Designing a nanobody against a Catenibacterium helix-turn-helix protein

The surface this nanobody covers is mostly helical, a patch where acidic side chains mingle with basic and hydrophobic ones. It belongs to the target, a sigma factor-like helix-turn-helix DNA-binding protein from Catenibacterium, and the sequence used may be just one domain.

Target: MTTDEVREYLKSYKIYKDRIEYIDNKVLNVHSIQYNKVIGRTSEPKSQNDYIMMKEECKKEMENIRNTINRVTTLKYRMALYYRYVDGLTEYDIADIMGMALRTIQRYEYKGIEELANILE

Starting nanobody: QVQLVESGGGLVQVGGSLRLSCVVSGSFFRVSIVGWYRQAPGKRREMVADIGVTGSTFYAGSVKGRFTISRDNAKKTSYLQMNNVKPEDTGVYYCRLGTLDGYWGQGTQVTVSS

Backbone model:
Amino acid sequence: MTTDEVREYLKSYKIYKDRIEYIDNKVLNVHSIQYNKVIGRTSEPKSQNDYIMMKEECKKEMENIRNTINRVTTLKYRMALYYRYVDGLTEYDIADIMGMALRTIQRYEYKGIEELANILE
Amino acid sequence: QVQLVESGGGLVQVGGSLRLSCVVSGSFFRVSIVGWYRQAPGKRREMVADIGVTGSTFYAGSVKGRFTISRDNAKKTSYLQMNNVKPEDTGVYYCRLGTLDGYWGQGTQVTVSS
């Protein structure tokens, strides 16, 4: 697997994270007393179960991505990838948190991606 | 280098069915979310459906229950089965891989007529 393919795969975590937030907002709107009761609360038991199942699908994809990052053996590389792709932090924020130069964080990310590219098929 | 080719569009009557295909050459297919988008004249592209690496699917509310997305990793192909089509489904349909900016196919025109 190439380093660019690994990056693309890890980027999909944010898509699923944002989708869960979207679904959570839909659930809150469905539970609105005046709106849900007027629009047919009885017809929504399937849509509440649909929301739960949709979130479980997202969580499954996100777990697969986290498990992939966890295969990085070097702790600093793994933590840099986790901050970048799971927590969604900028490289500047990661540099501040880890107390390192921006270029060092970029190198940790690259090295972590390179480890994954070498072990993934 | 990634190339995407959409096909299967055409004229379809309201309530009819169409199956779109997106064939991907090159890298990224197996590691990407595959998304289908559509653009009506004078409107911005909107997401229709996508399918994840593990097969998880997500649909826009306007097409849920009518459209089905699938993927075949061996053929590097995604399918969008469009059933019970409506006039508002008219537009150019595009596929896209993951978050890869600028990697769109040329699209396939779907026109729903009464």

Numbering runs sequentially along each chain, without an antibody scheme. All structures and binding outcomes here rest on computed interfaces, not measurements.

At the start, the binder's CDR1 loop lies by the target's Met1 and Glu5, CDR2 stretches from Arg19 to Glu57 and Glu61, and CDR3 meets Glu8 and Ile15. Each step mutates the binder and compares the result with the baseline, the best design so far.

For V31R with S56R, predicted binding to the target is much lower. The binder's Val31 rests against the target's Met1 and Glu5, and its Ser56 hydrogen bonds to Glu57 and Glu61. Arginine might seem suited to these acids, but the variant cannot be placed reliably. Its bulk may be the problem at either site.

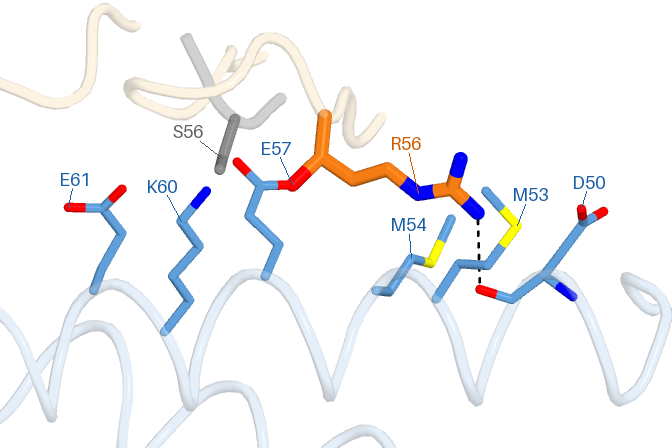
S56R near the target's Glu57, Lys60 and Glu61, with the old side chain gray, the new one orange and target residues blue. These views use one predicted model apiece and draw its polar contacts as dashes; a bond that most other predictions lack is treated as absent in the text.

The D50T and S56T variant's predicted affinity probably sinks far below the baseline, and its placement is uncertain. Threonine cannot reproduce the salt bridge from the binder's Asp50 to the target's Arg19. At 56 it keeps a hydroxyl but adds a branch beside the target's Glu57 and Glu61. Either change could be responsible.

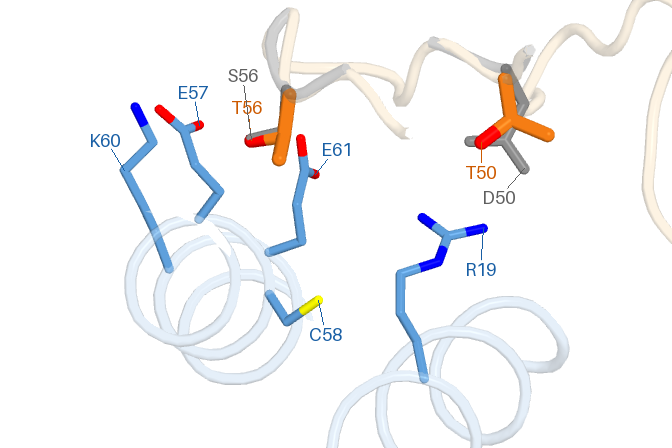
S56T and D50T, laid onto the earlier design's pose, with the target's Arg19, Glu57 and Glu61.

According to the structural model, V31L with T54V increases binding to the target. The longer Leu31 keeps the target's Met1 and exchanges Glu5 for Tyr9 and Leu120, more natural partners for a hydrocarbon. Val54 gives up threonine's side-chain hydrogen bond to the target's Glu61, but retains the backbone one and adds contact with Lys60. The binder's Phe28 also shifts toward Met1, and Ser27 gains a hydrogen bond to Glu5. Better hydrophobic packing may explain the gain, and both mutations enter the baseline.

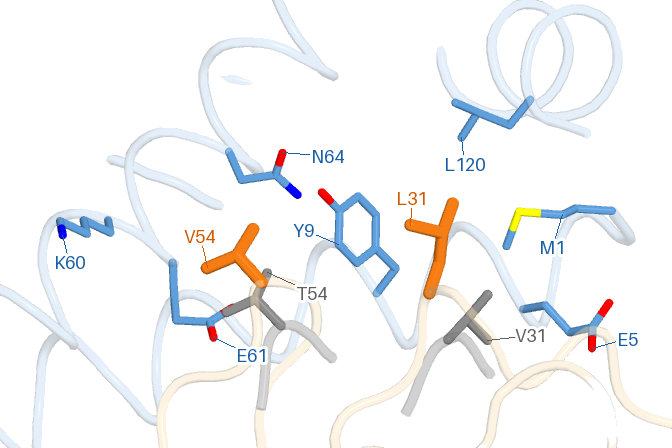
T54V and V31L with the target's Met1, Tyr9, Lys60, Glu61 and Leu120.

For binding to the target, G52T with Y59M is predicted to be very harmful, and no dependable complex emerges. The binder's Gly52 only grazes the target's Tyr16 and Glu61, while its Tyr59 has no consistent partner. The contacts explain little, though threonine could crowd a space that glycine leaves open.

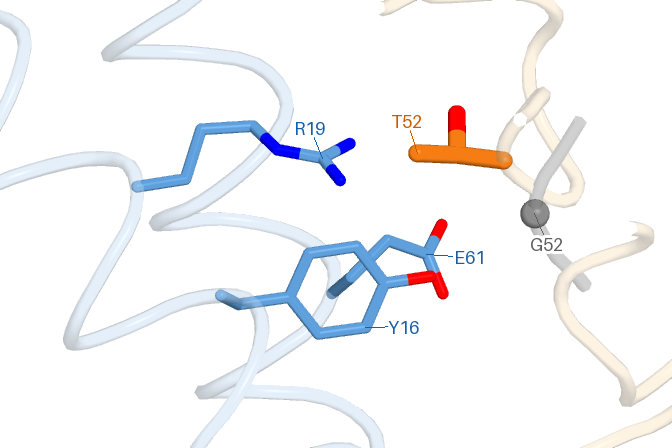
G52T with the target's Tyr16, Arg19 and Glu61.

Once T99I and D101F are in the sequence, affinity is expected to be much lower. The binder's Thr99 hydrogen bonds to the target's Glu8 through both backbone and side chain, and its Asp101 forms a salt bridge with Lys11. The replacements remove the hydroxyl and the charge, which plausibly explains why the model cannot settle on a pose.

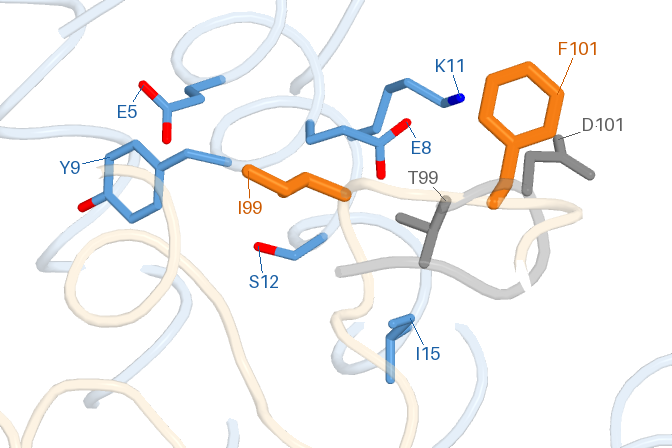
T99I and D101F, laid onto the earlier design's pose, with the target's Glu8, Lys11 and Ile15.

The model says R30Q with D50A greatly weakens the interface with the target, leaving the binder's position in doubt. Its Arg30 hydrogen bonds to the backbone of the target's Glu121, which the shorter glutamine may not reach. Ala50 cannot pair with the target's Arg19, so suspicion again falls on losing that salt bridge.

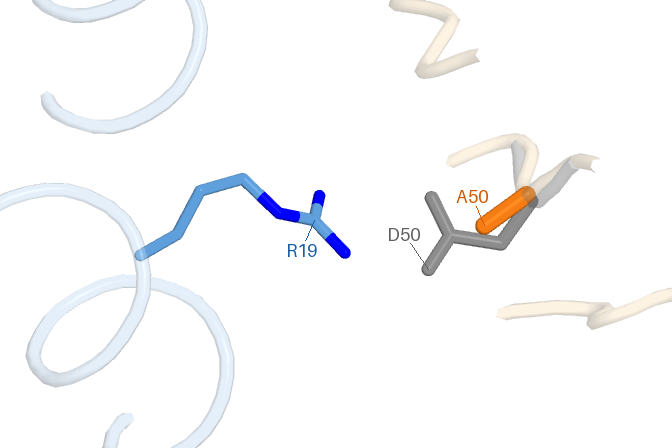
D50A, laid onto the earlier design's pose, with the target's Arg19.

For F28H with S56G, predicted binding to the target is higher. His28 preserves phenylalanine's contact with the target's Met1 and its backbone hydrogen bond to Glu5, and the polar ring now bonds to Glu5 too. Gly56 sheds serine's side-chain contacts with the target's Glu57 and Glu61, yet its backbone still bonds to Glu61. Together with the arginine and threonine variants, this suggests that 56 is best kept small. Both mutations are carried forward.

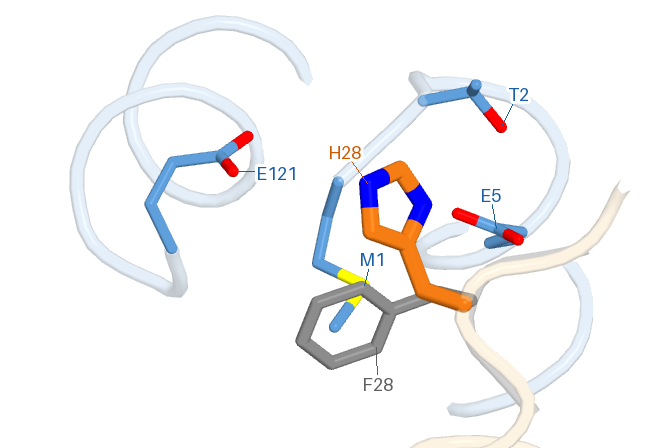
F28H with the target's Met1, Thr2, Glu5 and Glu121.

The S27N and L100D variant's predicted affinity probably rises above the baseline. Asn27 keeps serine's hydrogen bond to the target's Glu5 and also lies against that residue. Leu100 has no lasting contact in the baseline, whereas Asp100 forms a salt bridge with the target's Lys11. The binder's Asp100 and Asp101 both end up near the target's like-charged Glu8, a cost the gains apparently outweigh. This pair joins the baseline.

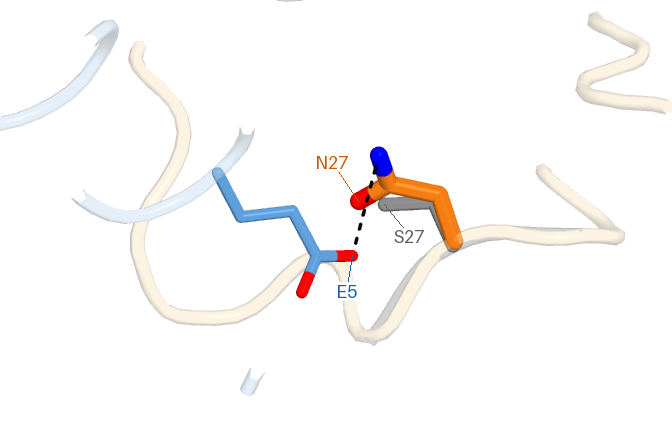
S27N with the target's Glu5.

According to the structural model, V54T with T57A sharply decreases binding to the target. Thr54 regains its side-chain hydrogen bond to the target's Glu61, and Ala57 keeps the backbone bond to Glu57, so the contacts do not explain the drop. Position 54 may prefer a nonpolar side chain, or Thr57 may support the loop. An added hydrogen bond is no guarantee of improvement.

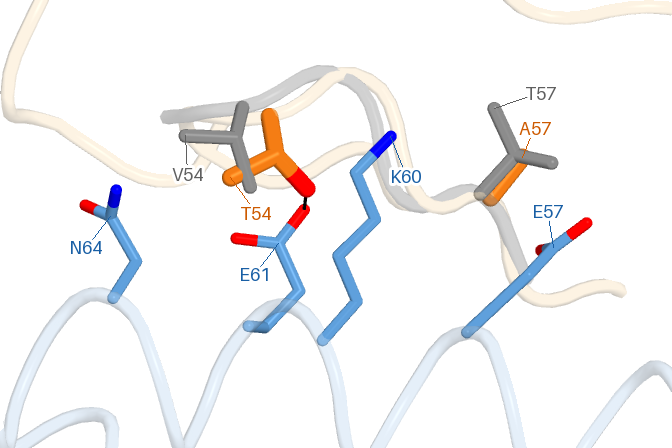
V54T and T57A with the target's Glu57, Lys60, Glu61 and Asn64.

For binding to the target, N27I with F58W is predicted to be roughly inconsequential. Ile27 still touches the target's Glu5 but cannot hydrogen bond to it. Trp58 keeps phenylalanine's contacts with the target's Arg19 and Met54 and extends to Tyr22, Ile23 and Cys58. A loss and a gain may cancel, or both may be minor. The baseline stays as it is.

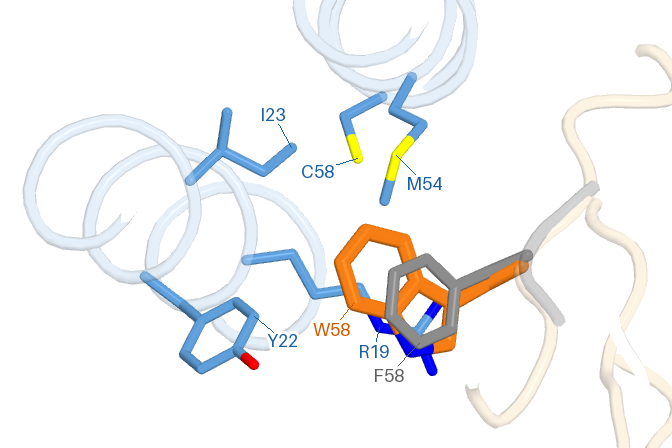
F58W with the target's Arg19, Tyr22, Ile23, Met54 and Cys58.

Once V54H and G98D are in the sequence, expected affinity is far lower, and the model finds no convincing arrangement. The binder's Val54 fits against the target's Lys60, Glu61 and Asn64, where a polar ring may sit poorly. Its Gly98 just brushes the target's Glu8, so aspartate there could add repulsion.

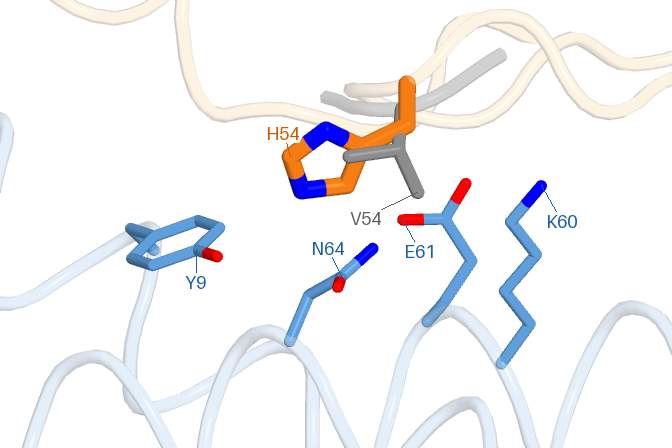
V54H with the target's Tyr9, Lys60, Glu61 and Asn64.

The model says G55L with T57L severely weakens the interface with the target. Both leucines keep their backbone hydrogen bonds, 55 to the target's Glu61 and 57 to Glu57, and Leu55 adds contact with Glu57. However, the binder's Val54 leaves the target's Lys60 and its Arg30 leaves Met1, hinting that the extra bulk shifts the fit.

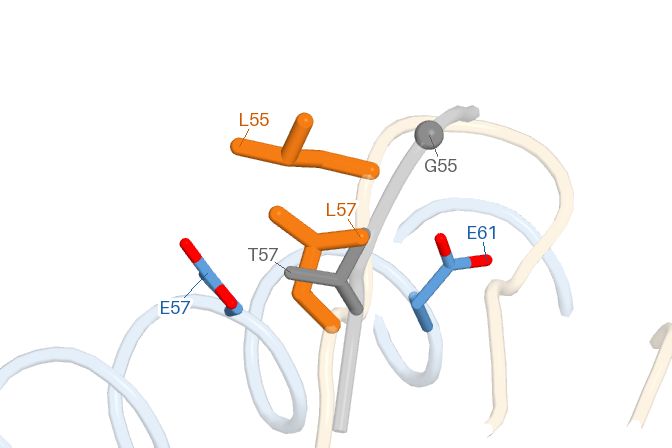
G55L and T57L with the target's Glu57 and Glu61.

For N27K with G55S, predicted binding to the target is much lower. Despite its opposite charge, Lys27 hardly meets the target's Glu5, and asparagine's hydrogen bond is gone. Ser55 keeps the backbone bond to the target's Glu61, but the binder's Phe58 loses Met54. Perhaps the loop needs a backbone shape at 55 that glycine adopts most easily.

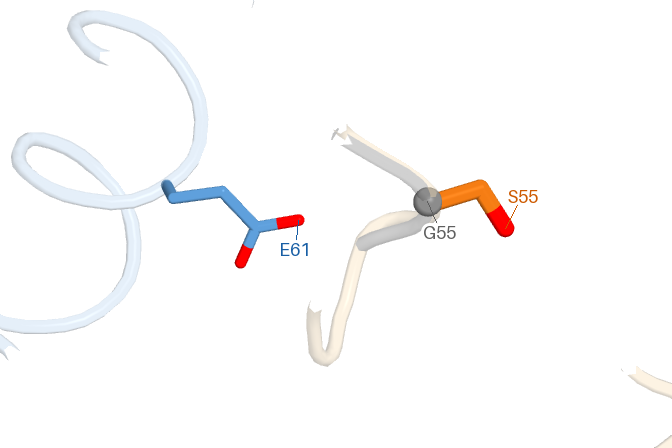
G55S with the target's Glu61.

The L31Q and D50S variant's predicted affinity probably falls well below the baseline. Polar Gln31 keeps the target's Met1 but loses leucine's contacts with Tyr9 and Leu120. Ser50 offers the target's Arg19 a neutral hydrogen bond in place of a salt bridge. Both losses could matter, and each replacement of Asp50 so far accompanies a large predicted drop.

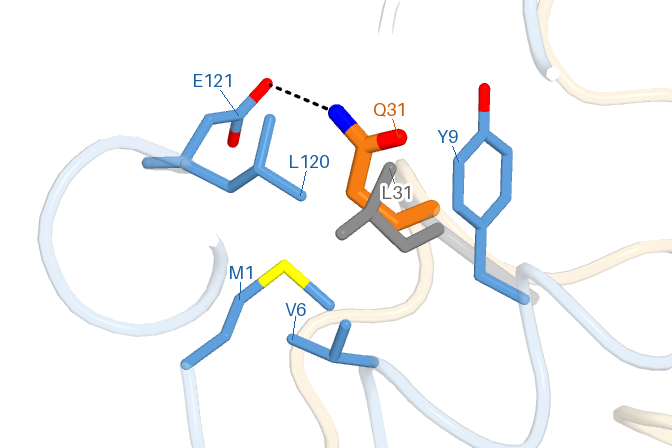
L31Q with the target's Met1, Tyr9 and Leu120.

According to the structural model, T99W with G102Y greatly decreases binding to the target, and no pose is trustworthy. The binder's Thr99 bonds to the target's Glu8 while nestling against Lys11, Ser12 and Ile15. Tryptophan is much larger and, like isoleucine, lacks the hydroxyl. Gly102 has no regular partner, though tyrosine there could disturb CDR3.

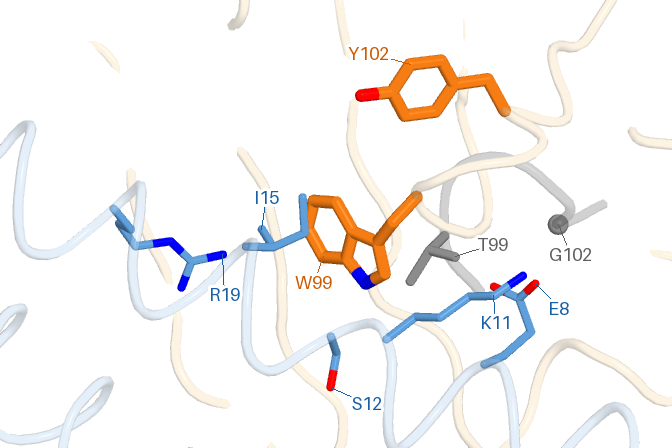
T99W and G102Y with the target's Glu8, Lys11, Ser12 and Ile15.

For binding to the target, G55H with F58L is predicted to be harmful. His55 retains the backbone bond to the target's Glu61 and adds nothing. Leu58 still touches the target's Arg19 but no longer reaches Met54, which suggests that an aromatic ring spans the two better.

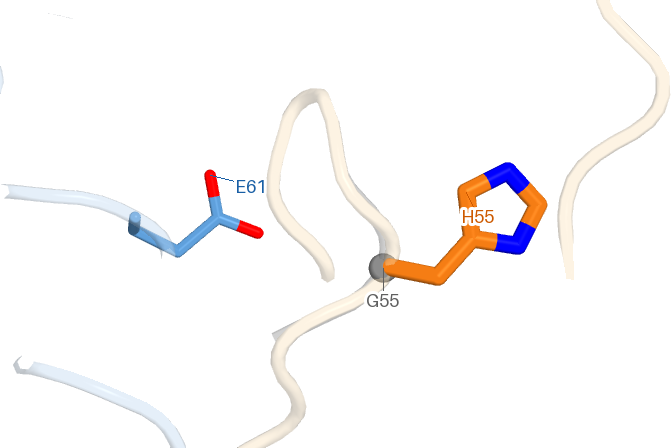
G55H with the target's Glu61.

Once N27D and D100N are in the sequence, affinity is expected to be lower. Asp27 turns a hydrogen bond with the target's Glu5 into a meeting of like charges. Asn100 eases the repulsion with the target's Glu8 but gives up the salt bridge to Lys11, and the binder's Asp101 loses its own as well. Swapping amide and acid thus appears to spoil the charge matching.

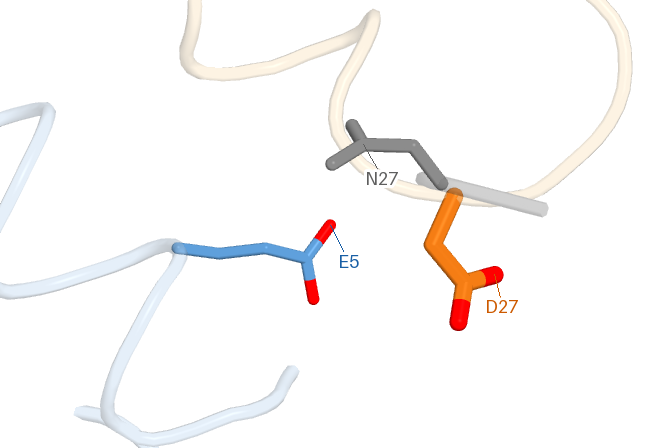
N27D with the target's Glu5.

The model says L31F with F58N weakens the interface with the target. Phe31 touches the same target residues as leucine, Met1, Tyr9 and Leu120, although the binder's Arg30 slips away from Met1. Asn58, like leucine there, keeps the target's Arg19 and loses Met54, again pointing to the value of a ring.

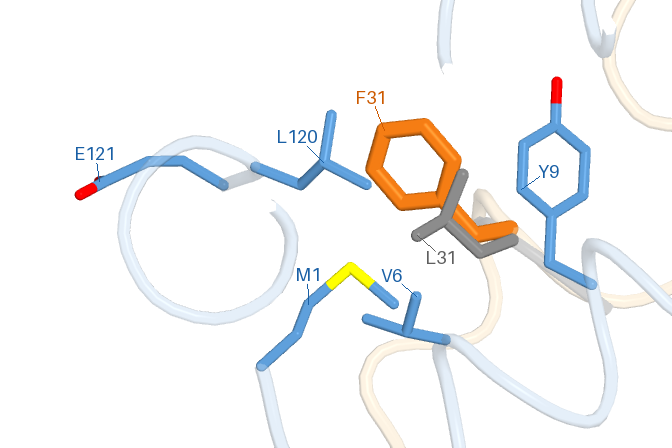
L31F with the target's Met1, Tyr9 and Leu120.

The best design overall carries S27N, F28H, V31L, T54V, S56G and L100D. Its predicted binding is far better than the starting nanobody's, and its interface is modelled with confidence.

Best design: QVQLVESGGGLVQVGGSLRLSCVVSGNHFRLSIVGWYRQAPGKRREMVADIGVVGGTFYAGSVKGRFTISRDNAKKTSYLQMNNVKPEDTGVYYCRLGTDDGYWGQGTQVTVSS

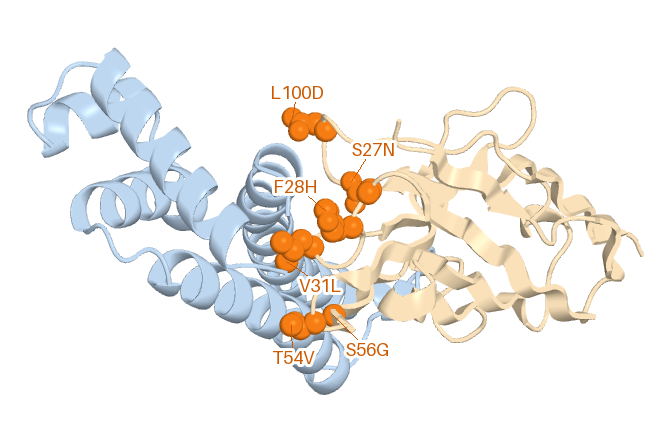
The whole final complex, with the target pale blue, the binder pale orange and the side chains that differ from the start as orange spheres.

Because the mutations come in pairs, the lessons for single positions are inferences. In CDR1, the predictions favor neutral hydrogen bonders, Asn27 and His28, facing the target's Glu5, with Arg30 reaching the backbone of Glu121 and hydrophobic Leu31 among Met1, Tyr9 and Leu120. In CDR2, they favor acidic Asp50 against the target's Arg19, an aromatic ring at 58 spanning Arg19 and Met54, and a compact Val54, Gly55, Gly56 and Thr57 stretch whose backbone bonds to Glu61 and Glu57. In CDR3, they favor the small hydroxyl side chain of Thr99 at the target's Glu8, and acids at 100 and 101 for Lys11.

The predictions argue against giving up the salt bridges to the target's Arg19 and Lys11, adding bulk at binder positions 52, 55, 56 or 99, and putting a charge at 27 or a polar side chain at 31. Although the target surface carries many glutamates, they favor meeting these with backbone and neutral polar groups over adding long, positively charged side chains.